# Mutating a helical minibinder against a DUF4130 domain-containing protein

The starting design was a 66-residue minibinder that laid its second helix across a mostly helical surface of its target, a DUF4130 domain-containing protein from Lachnospiraceae. All structures and binding effects here were computed rather than measured, so experiments might disagree.

Target sequence: MKIFTYDDNFYALASCIYTAWEYSLCHKNENIQLQKHLFTQQNMFSEIIYVNTDIKNTKKVIESIKHKLSIQTYRTVYTAFLYYKDTGNDIYNYLRLAFKYGKNINSMSGEEVVMKLLKFQTAVSREIHSYKEFTRFKEVGEDLFLATIEPKHDILAELAYHFKNRMPSLNWIIIDCSRSIALIHPKDGDCYLQTVEKNELEAATKLNDIKTPYSKLWKAFFENVSIKERENVNLQRQHCPLIRRKYMTEFIDE

Starting binder sequence: SELKKQIKKAEREFDQLKRDYDEAAERAAAAGYTGGMTEEQEDLKMDMFFKNWEIEDLEAEYAAEN

Computed backbone of the complex, before any changes:
Amino acid sequence: MKIFTYDDNFYALASCIYTAWEYSLCHKNENIQLQKHLFTQQNMFSEIIYVNTDIKNTKKVIESIKHKLSIQTYRTVYTAFLYYKDTGNDIYNYLRLAFKYGKNINSMSGEEVVMKLLKFQTAVSREIHSYKEFTRFKEVGEDLFLATIEPKHDILAELAYHFKNRMPSLNWIIIDCSRSIALIHPKDGDCYLQTVEKNELEAATKLNDIKTPYSKLWKAFFENVSIKERENVNLQRQHCPLIRRKYMTEFIDE
Amino acid sequence: SELKKQIKKAEREFDQLKRDYDEAAERAAAAGYTGGMTEEQEDLKMDMFFKNWEIEDLEAEYAAEN
Repeated sequence: MKIFTYDDNFYALASCIYTAWEYSLCHKNENIQLQKHLFTQQNMFSEIIYVNTDIKNTKKVIESIKHKLSIQTYRTVYTAFLYYKDTGNDIYNYLRLAFKYGKNINSMSGEEVVMKLLKFQTAVSREIHSYKEFTRFKEVGEDLFLATIEPKHDILAELAYHFKNRMPSLNWIIIDCSRSIALIHPKDGDCYLQTVEKNELEAATKLNDIKTPYSKLWKAFFENVSIKERENVNLQRQHCPLIRRKYMTEFIDE
Repeated sequence: SELKKQIKKAEREFDQLKRDYDEAAERAAAAGYTGGMTEEQEDLKMDMFFKNWEIEDLEAEYAAEN
């Protein structure tokens, strides 16, 4: 069995799918699996191949889904990727079937692979809607609002459009405490993501409970990221802590 | 069987895509291309991926019925 591994982001998965497709052209009847690299263990029955992200391959996979299938199919796949478990292999199997049925793939309710992927997509979508309704902000400083959440799925970036439209003139932060990442909105600006250190997470939790002086929190999140945000806009999508901004920006633009 | 007919049709379509890809590669080489695959070659290769996957799924379905 051949296992292709990818880094924990959607662009890496798409690049890995391309490599697996390329491999399958010359290796008929060989079992292929896709798995996240950090959670893959060596064993004697599988050859493990780490796939580096190739942006050209990523774009080819994404463009093929959008144009040969549909934007709706792309959104289904991307949303299913946000599921808390590794869904890359399920997405790979779903895509194999999607090119058979075309734009009608999600209507194929008799296909177990389709129903499994739609189950992931539905679970993620329900949690996104729940946090849009139940996320509550607390003022934690002058013109700074903070919310903390503990979502099961990786949904933080998907909240950006909703809360930016509701509070475009407020500075706010939503922290995913499960993943130690923050969604940051400077007033009248665009949202971005940043990793949160353990001490910053602990401090944010305490500030959420009571009002206290907040200059350190403000400097940690807004000043440092604002400087980096104003650097080369085209390069913001390629840096490691900015890889999540890339995915957030793609979803926001839809 | 109907699945066997579908498999044979998909195999013929794949063979045509492969010929088209080889011809595009020859045209690129004749034109002096040195930058890897052209956009035409990449698009044809993508179509070959999808057709090959269709064939594998049909073959698996046929095997499950027989």

The binder's Met46, Phe49, Phe50 and Trp53 gathered around the target's Trp21, while Phe14 reached from the first helix to the target's Leu25. Salt bridges ringed this hydrophobic centre. The binder's Glu42 and Asp43 paired with target Lys60, Lys45 with target Glu22, and Asp47 with target Lys68. Farther along the helix, Glu56 and Asp57 met target Arg96, and Glu61 met target Lys100.

Each mutant was made from, and compared with, the current lead, meaning the best design up to that point.

## Proline in place of Glu56

The takeaway for proline in place of Glu56 was that predicted binding held about steady. The glutamate's salt bridge to target Arg96 disappeared, and the proline only grazed the target's Asn29 and Arg96. Proline also tends to disturb helices, so this stretch of the second helix seemed forgiving and the bridge dispensable. The starting design remained the lead.

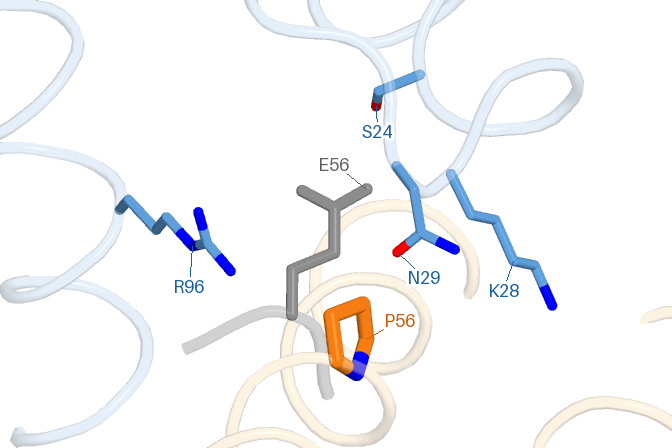
Proline (orange) in place of Glu56 (gray), with the target's Ser24, Lys28, Asn29 and Arg96 in blue. Each close-up shows one of several predicted models, with close polar atoms joined by dashes; the discussion ignores those that don't recur across predictions.

## Proline in place of Asp43, valine in place of Trp53

The mutant with proline in place of Asp43 and valine in place of Trp53 had lower predicted affinity than the current lead. Asp43 had paired with target Lys60, and Trp53 had rested against the target's Trp21, Tyr92 and Arg96. The mutant could not be placed reliably on the target. A distorted helix or the loss of a large hydrophobic ring could each have been responsible, and neither mutation was kept.

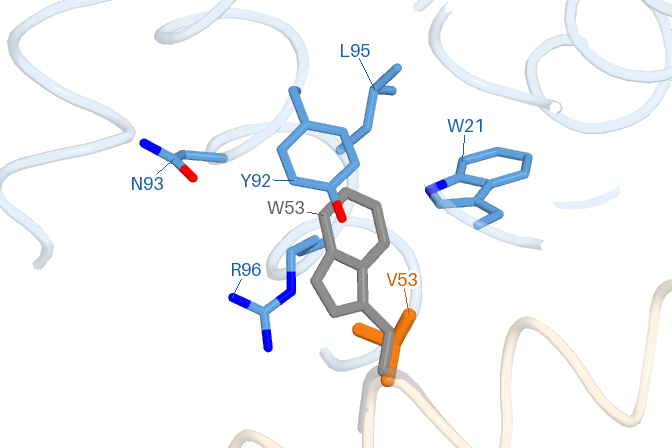
Valine in place of Trp53, with target residues including Trp21, Tyr92 and Arg96.

## Phenylalanine in place of Met37

In silico, phenylalanine in place of Met37 left affinity essentially unaltered. This loop methionine had only brushed target Tyr18, and the ring did no more against target Lys56, so it apparently found little surface to bury. Elsewhere, binder Glu59 gained a salt bridge to target Lys28, while binder Asn52 lost its hydrogen bond to the backbone of target Ser24. The lead was unchanged.

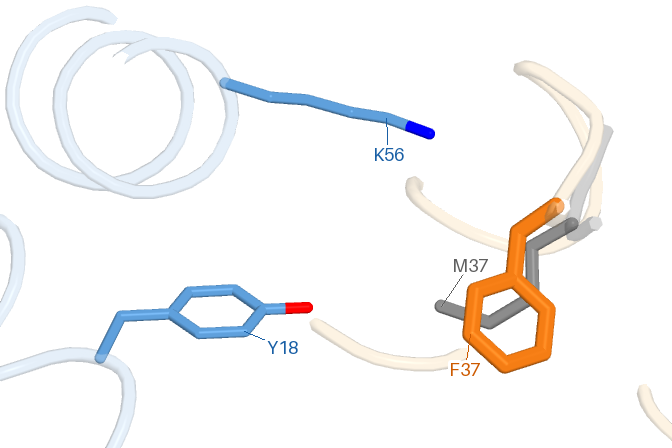
Phenylalanine in place of Met37, with the target's Tyr18 and Lys56.

## Lysine in place of Asp57

With lysine in place of Asp57, the interface was predicted to be less stable. The aspartate had formed a salt bridge from the second helix to target Arg96. No dependable structure emerged for the mutant, but a positive charge facing that arginine would plausibly turn attraction into repulsion. Asp57 stayed.

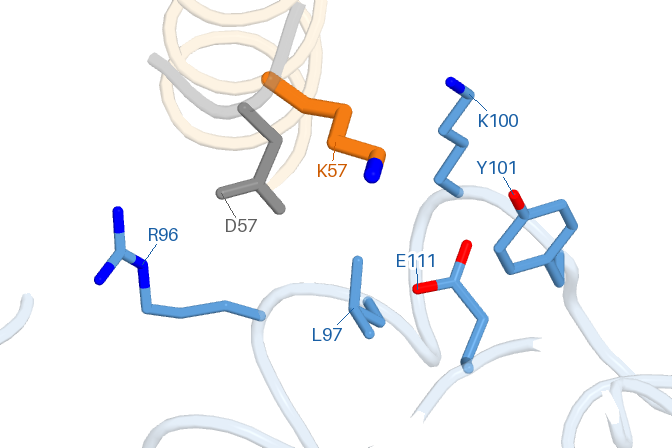
Lysine in place of Asp57, with target residues including Arg96, Leu97 and Lys100.

## Tryptophan in place of Asp47

For predicted binding, tryptophan in place of Asp47 was severely detrimental. It removed the second helix's charged partner for target Lys68, and the binding geometry became uncertain. One salt bridge seemed too little to explain so large a drop, and the bulky indole may have fitted poorly at this polar edge. The mutant was set aside.

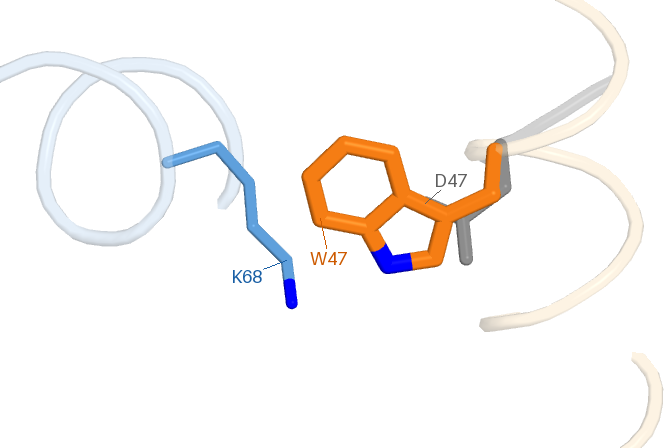
Tryptophan in place of Asp47, with the target's Lys68.

## Proline in place of Met37

With proline in place of Met37, predicted binding improved. Where methionine had hardly reached target Tyr18, the backbone at position 37 now accepted a hydrogen bond from target Lys56, and binder Glu42 gained one to target Tyr18. Proline restricts the backbone and may have held the loop in a useful shape.

There were costs too: binder Lys45 stopped packing against target Glu22, Asp47 lost its bridge to target Lys68, and Asn52 lost its hydrogen bond to target Ser24. This mutant became the current lead.

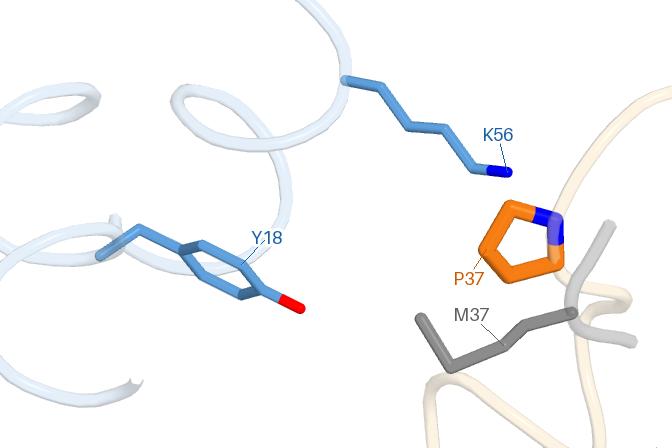
Proline in place of Met37, with the target's Tyr18 and Lys56.

## Methionine in place of Phe49

The mutant with methionine in place of Phe49 had far lower computed affinity than the current lead. From the middle of the second helix, the phenyl ring had spanned the target's Tyr18, Trp21, Glu22 and Leu25. The mutant gave no trustworthy complex. Since methionine is also hydrophobic, its flexible, unbranched shape was the likelier problem. Phe49 was retained.

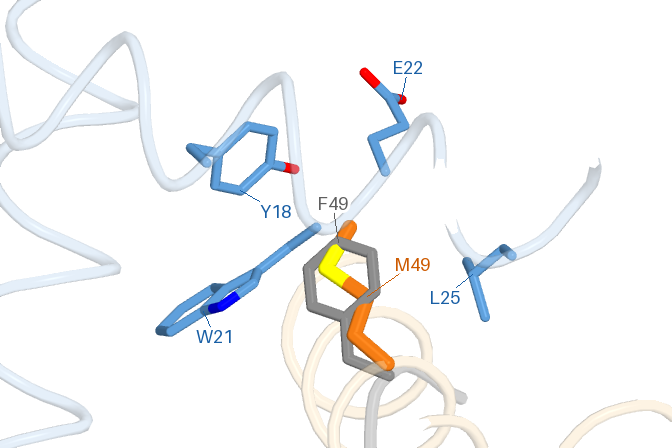
Methionine in place of Phe49, with the target's Tyr18, Trp21, Glu22 and Leu25.

## Glutamate in place of Trp53

In silico, glutamate in place of Trp53 made little difference to affinity. In the current lead, the tryptophan lay against the target's Trp21, Arg96 and Phe99. Glutamate gave up Phe99 but still packed against the others, adding a salt bridge to Arg96 and a hydrogen bond to target Ser24. These polar contacts may have paid for the missing ring.

Among other shifts, binder Glu42 replaced Asp43 as the partner of target Lys60, Asp43 turned to target Lys68, and Pro37 lost its hydrogen bond. The lead kept Trp53.

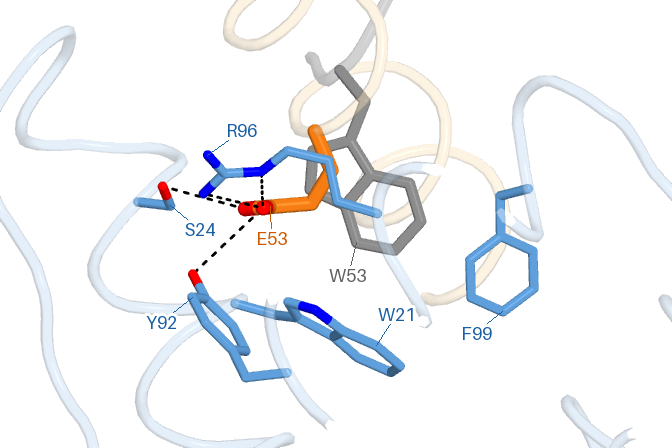
Glutamate in place of Trp53, with target residues including Trp21, Ser24, Arg96 and Phe99.

## Isoleucine in place of Phe49, histidine in place of Phe50

With isoleucine in place of Phe49 and histidine in place of Phe50, the modelled interface was less stable. Ile49 held the target's Trp21 and Leu25 but no longer reached its Tyr18 or Glu22. His50 kept target Phe99 and exchanged target Lys68 for Trp21.

The binder's Pro37 and Glu42 also let go of target Lys56, although its Met46, Asp47 and Asn52 recovered earlier contacts. Thinner hydrophobic cover at the centre was a reasonable explanation, but neither mutation could be blamed alone. Both were dropped.

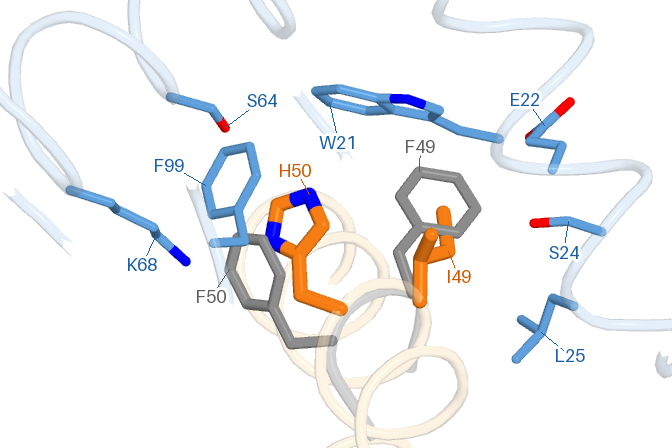
Isoleucine in place of Phe49 and histidine in place of Phe50, with target residues including Trp21, Leu25, Lys68 and Phe99.

## Glutamate in place of Asp57

Glutamate in place of Asp57 was detrimental to predicted binding. In the current lead, the aspartate bridged both Arg96 and Lys100 of the target, whereas glutamate engaged only Lys100. Binder Met48 also came away from target Leu25, while the binder's Lys45, Met46 and Asp47 regained contacts. The charge was the same, so the extra methylene probably put the carboxylate out of position for Arg96. Asp57 stayed again.

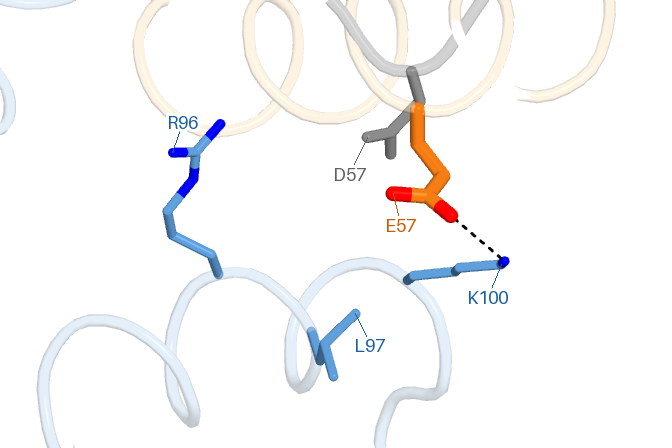
Glutamate in place of Asp57, with the target's Arg96, Leu97 and Lys100.

## Tryptophan in place of Met48, arginine in place of Phe49, tyrosine in place of Trp53

With tryptophan in place of Met48, arginine in place of Phe49 and tyrosine in place of Trp53, predicted binding deteriorated sharply. Between them, the original residues had covered the target's Tyr18, Trp21, Leu25 and Phe99, and the mutant found no convincing position. Putting a charged arginine on that hydrophobic surface was a likely cost, although its effect could not be separated from the others. None was carried forward.

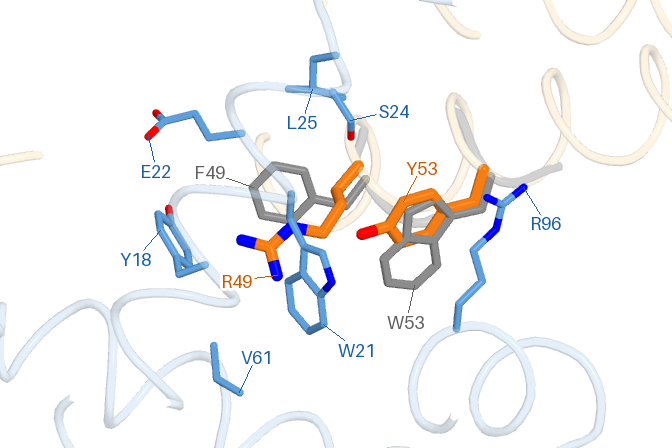
Arginine in place of Phe49 and tyrosine in place of Trp53, overlaid on the earlier design's pose, with target residues including Tyr18, Trp21, Leu25 and Arg96.

## Methionine in place of Phe14, histidine in place of Glu56, glutamate in place of Asp57

The mutant with methionine in place of Phe14, histidine in place of Glu56 and glutamate in place of Asp57 had much lower predicted affinity than the current lead. Phe14 had leaned on target Leu25, and both acidic residues had paired with target Arg96. The new contacts were too uncertain to read. Glu57 had been unfavourable alone, and the other mutations may have compounded the loss. The lead stood.

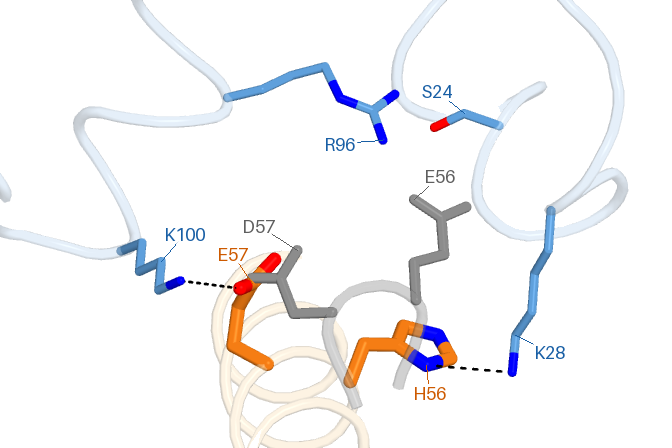
Histidine in place of Glu56 and glutamate in place of Asp57, with the target's Ser24, Lys28, Arg96 and Lys100.

## Alanine in place of Glu42, leucine in place of Phe49

In silico, alanine in place of Glu42 together with leucine in place of Phe49 raised affinity. Early in the second helix, Glu42 had hydrogen-bonded to the target's Tyr18 and packed against its Lys56 and Lys60, whereas alanine kept only Lys60. Leu49 retained just target Trp21.

Elsewhere, binder Glu39 gained a salt bridge to target Lys60 and Met46 settled on target Tyr18, while Met48 left target Leu25. With both mutated side chains touching less, the contacts did not readily explain the gain. The double mutant became the current lead.

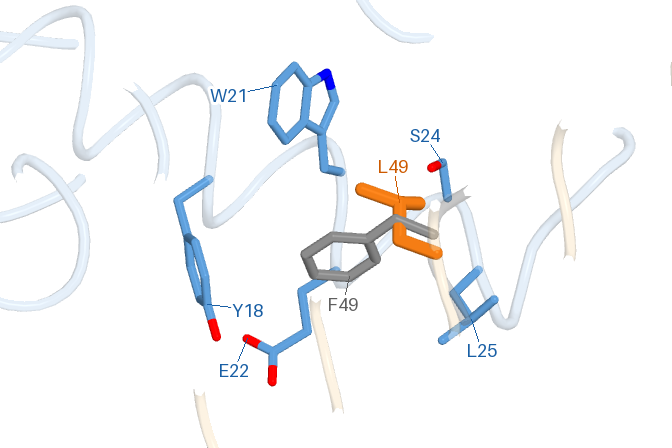
Leucine in place of Phe49, with target residues including Tyr18, Trp21, Glu22 and Leu25.

## Methionine in place of Ala42

With methionine in place of Ala42, the interface was predicted to be far more stable. Alanine had reached only target Lys60, but methionine extended across the target's Tyr18, Lys56, Asn57 and Lys60. Lysines have long hydrocarbon stems beneath their charged tips, and these, with the tyrosine ring, apparently made a good seat for a nonpolar side chain. This mutant took over as the lead.

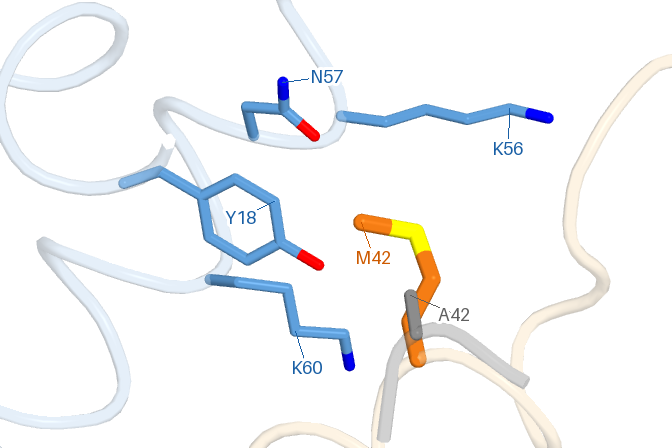
Methionine in place of Ala42, with the target's Tyr18, Lys56, Asn57 and Lys60.

## Leucine in place of Met42, phenylalanine in place of Leu49, methionine in place of Trp53

For predicted binding, the combination of leucine in place of Met42, phenylalanine in place of Leu49 and methionine in place of Trp53 was beneficial. Leu42 kept the target's Tyr18, Lys56 and Lys60, losing Asn57. The restored Phe49 again reached beyond the target's Trp21 to its Tyr18, Glu22 and Leu25.

Met53 preserved the packing against the target's Trp21, Arg96 and Phe99 and added a backbone hydrogen bond to Arg96. Binder Phe50 also regained the target's Trp21 and Ser64. The centre seemed to fit more closely, though no single mutation could take the credit. All three were kept.

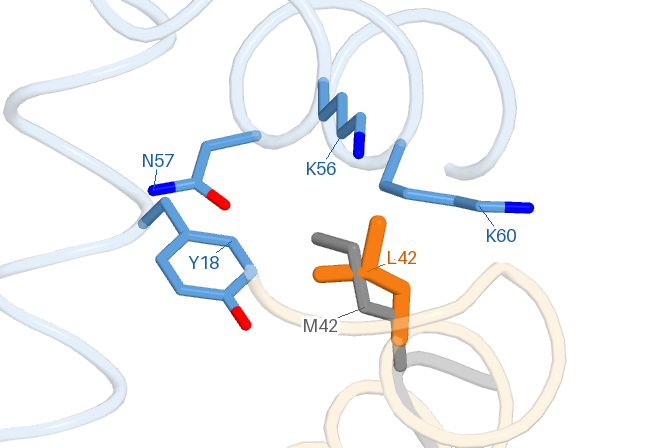
Leucine in place of Met42, with the target's Tyr18, Lys56, Asn57 and Lys60.

## The final design and what the target wanted

That last mutant was the best overall, with far better predicted binding than the start.

Final binder sequence: SELKKQIKKAEREFDQLKRDYDEAAERAAAAGYTGGPTEEQLDLKMDMFFKNMEIEDLEAEYAAEN

It carried proline in place of Met37, leucine in place of Glu42 and methionine in place of Trp53.

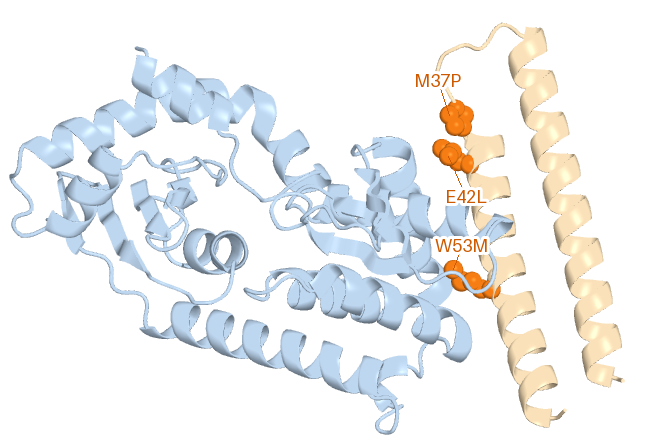
The whole final complex, with the target in pale blue, the binder in pale orange and the side chains that differ from the start as orange spheres.

The predictions favoured a hydrophobic stripe at binder positions 42, 46, 49, 50 and 53, covering the target's Tyr18, Trp21, Leu25 and Phe99. Position 42 suited a sizeable nonpolar residue, either methionine or, in combination, leucine. Met46 was never varied, and Phe50 only alongside a neighbour. Phenylalanine gave the broadest coverage at 49, although leucine also appeared in improved designs. Position 53 was more permissive, accepting tryptophan, methionine or glutamate. Around the stripe, the predictions favoured proline in the loop at 37, acidic residues facing target Lys60 and Arg96, and specifically aspartate at 57.

The single mutations to avoid, by these predictions, were tryptophan at 47, methionine at 49, and lysine or glutamate at 57. Others, including proline at 43, arginine or isoleucine at 49, histidine at 50 and valine at 53, were suspect only as parts of unfavourable combinations.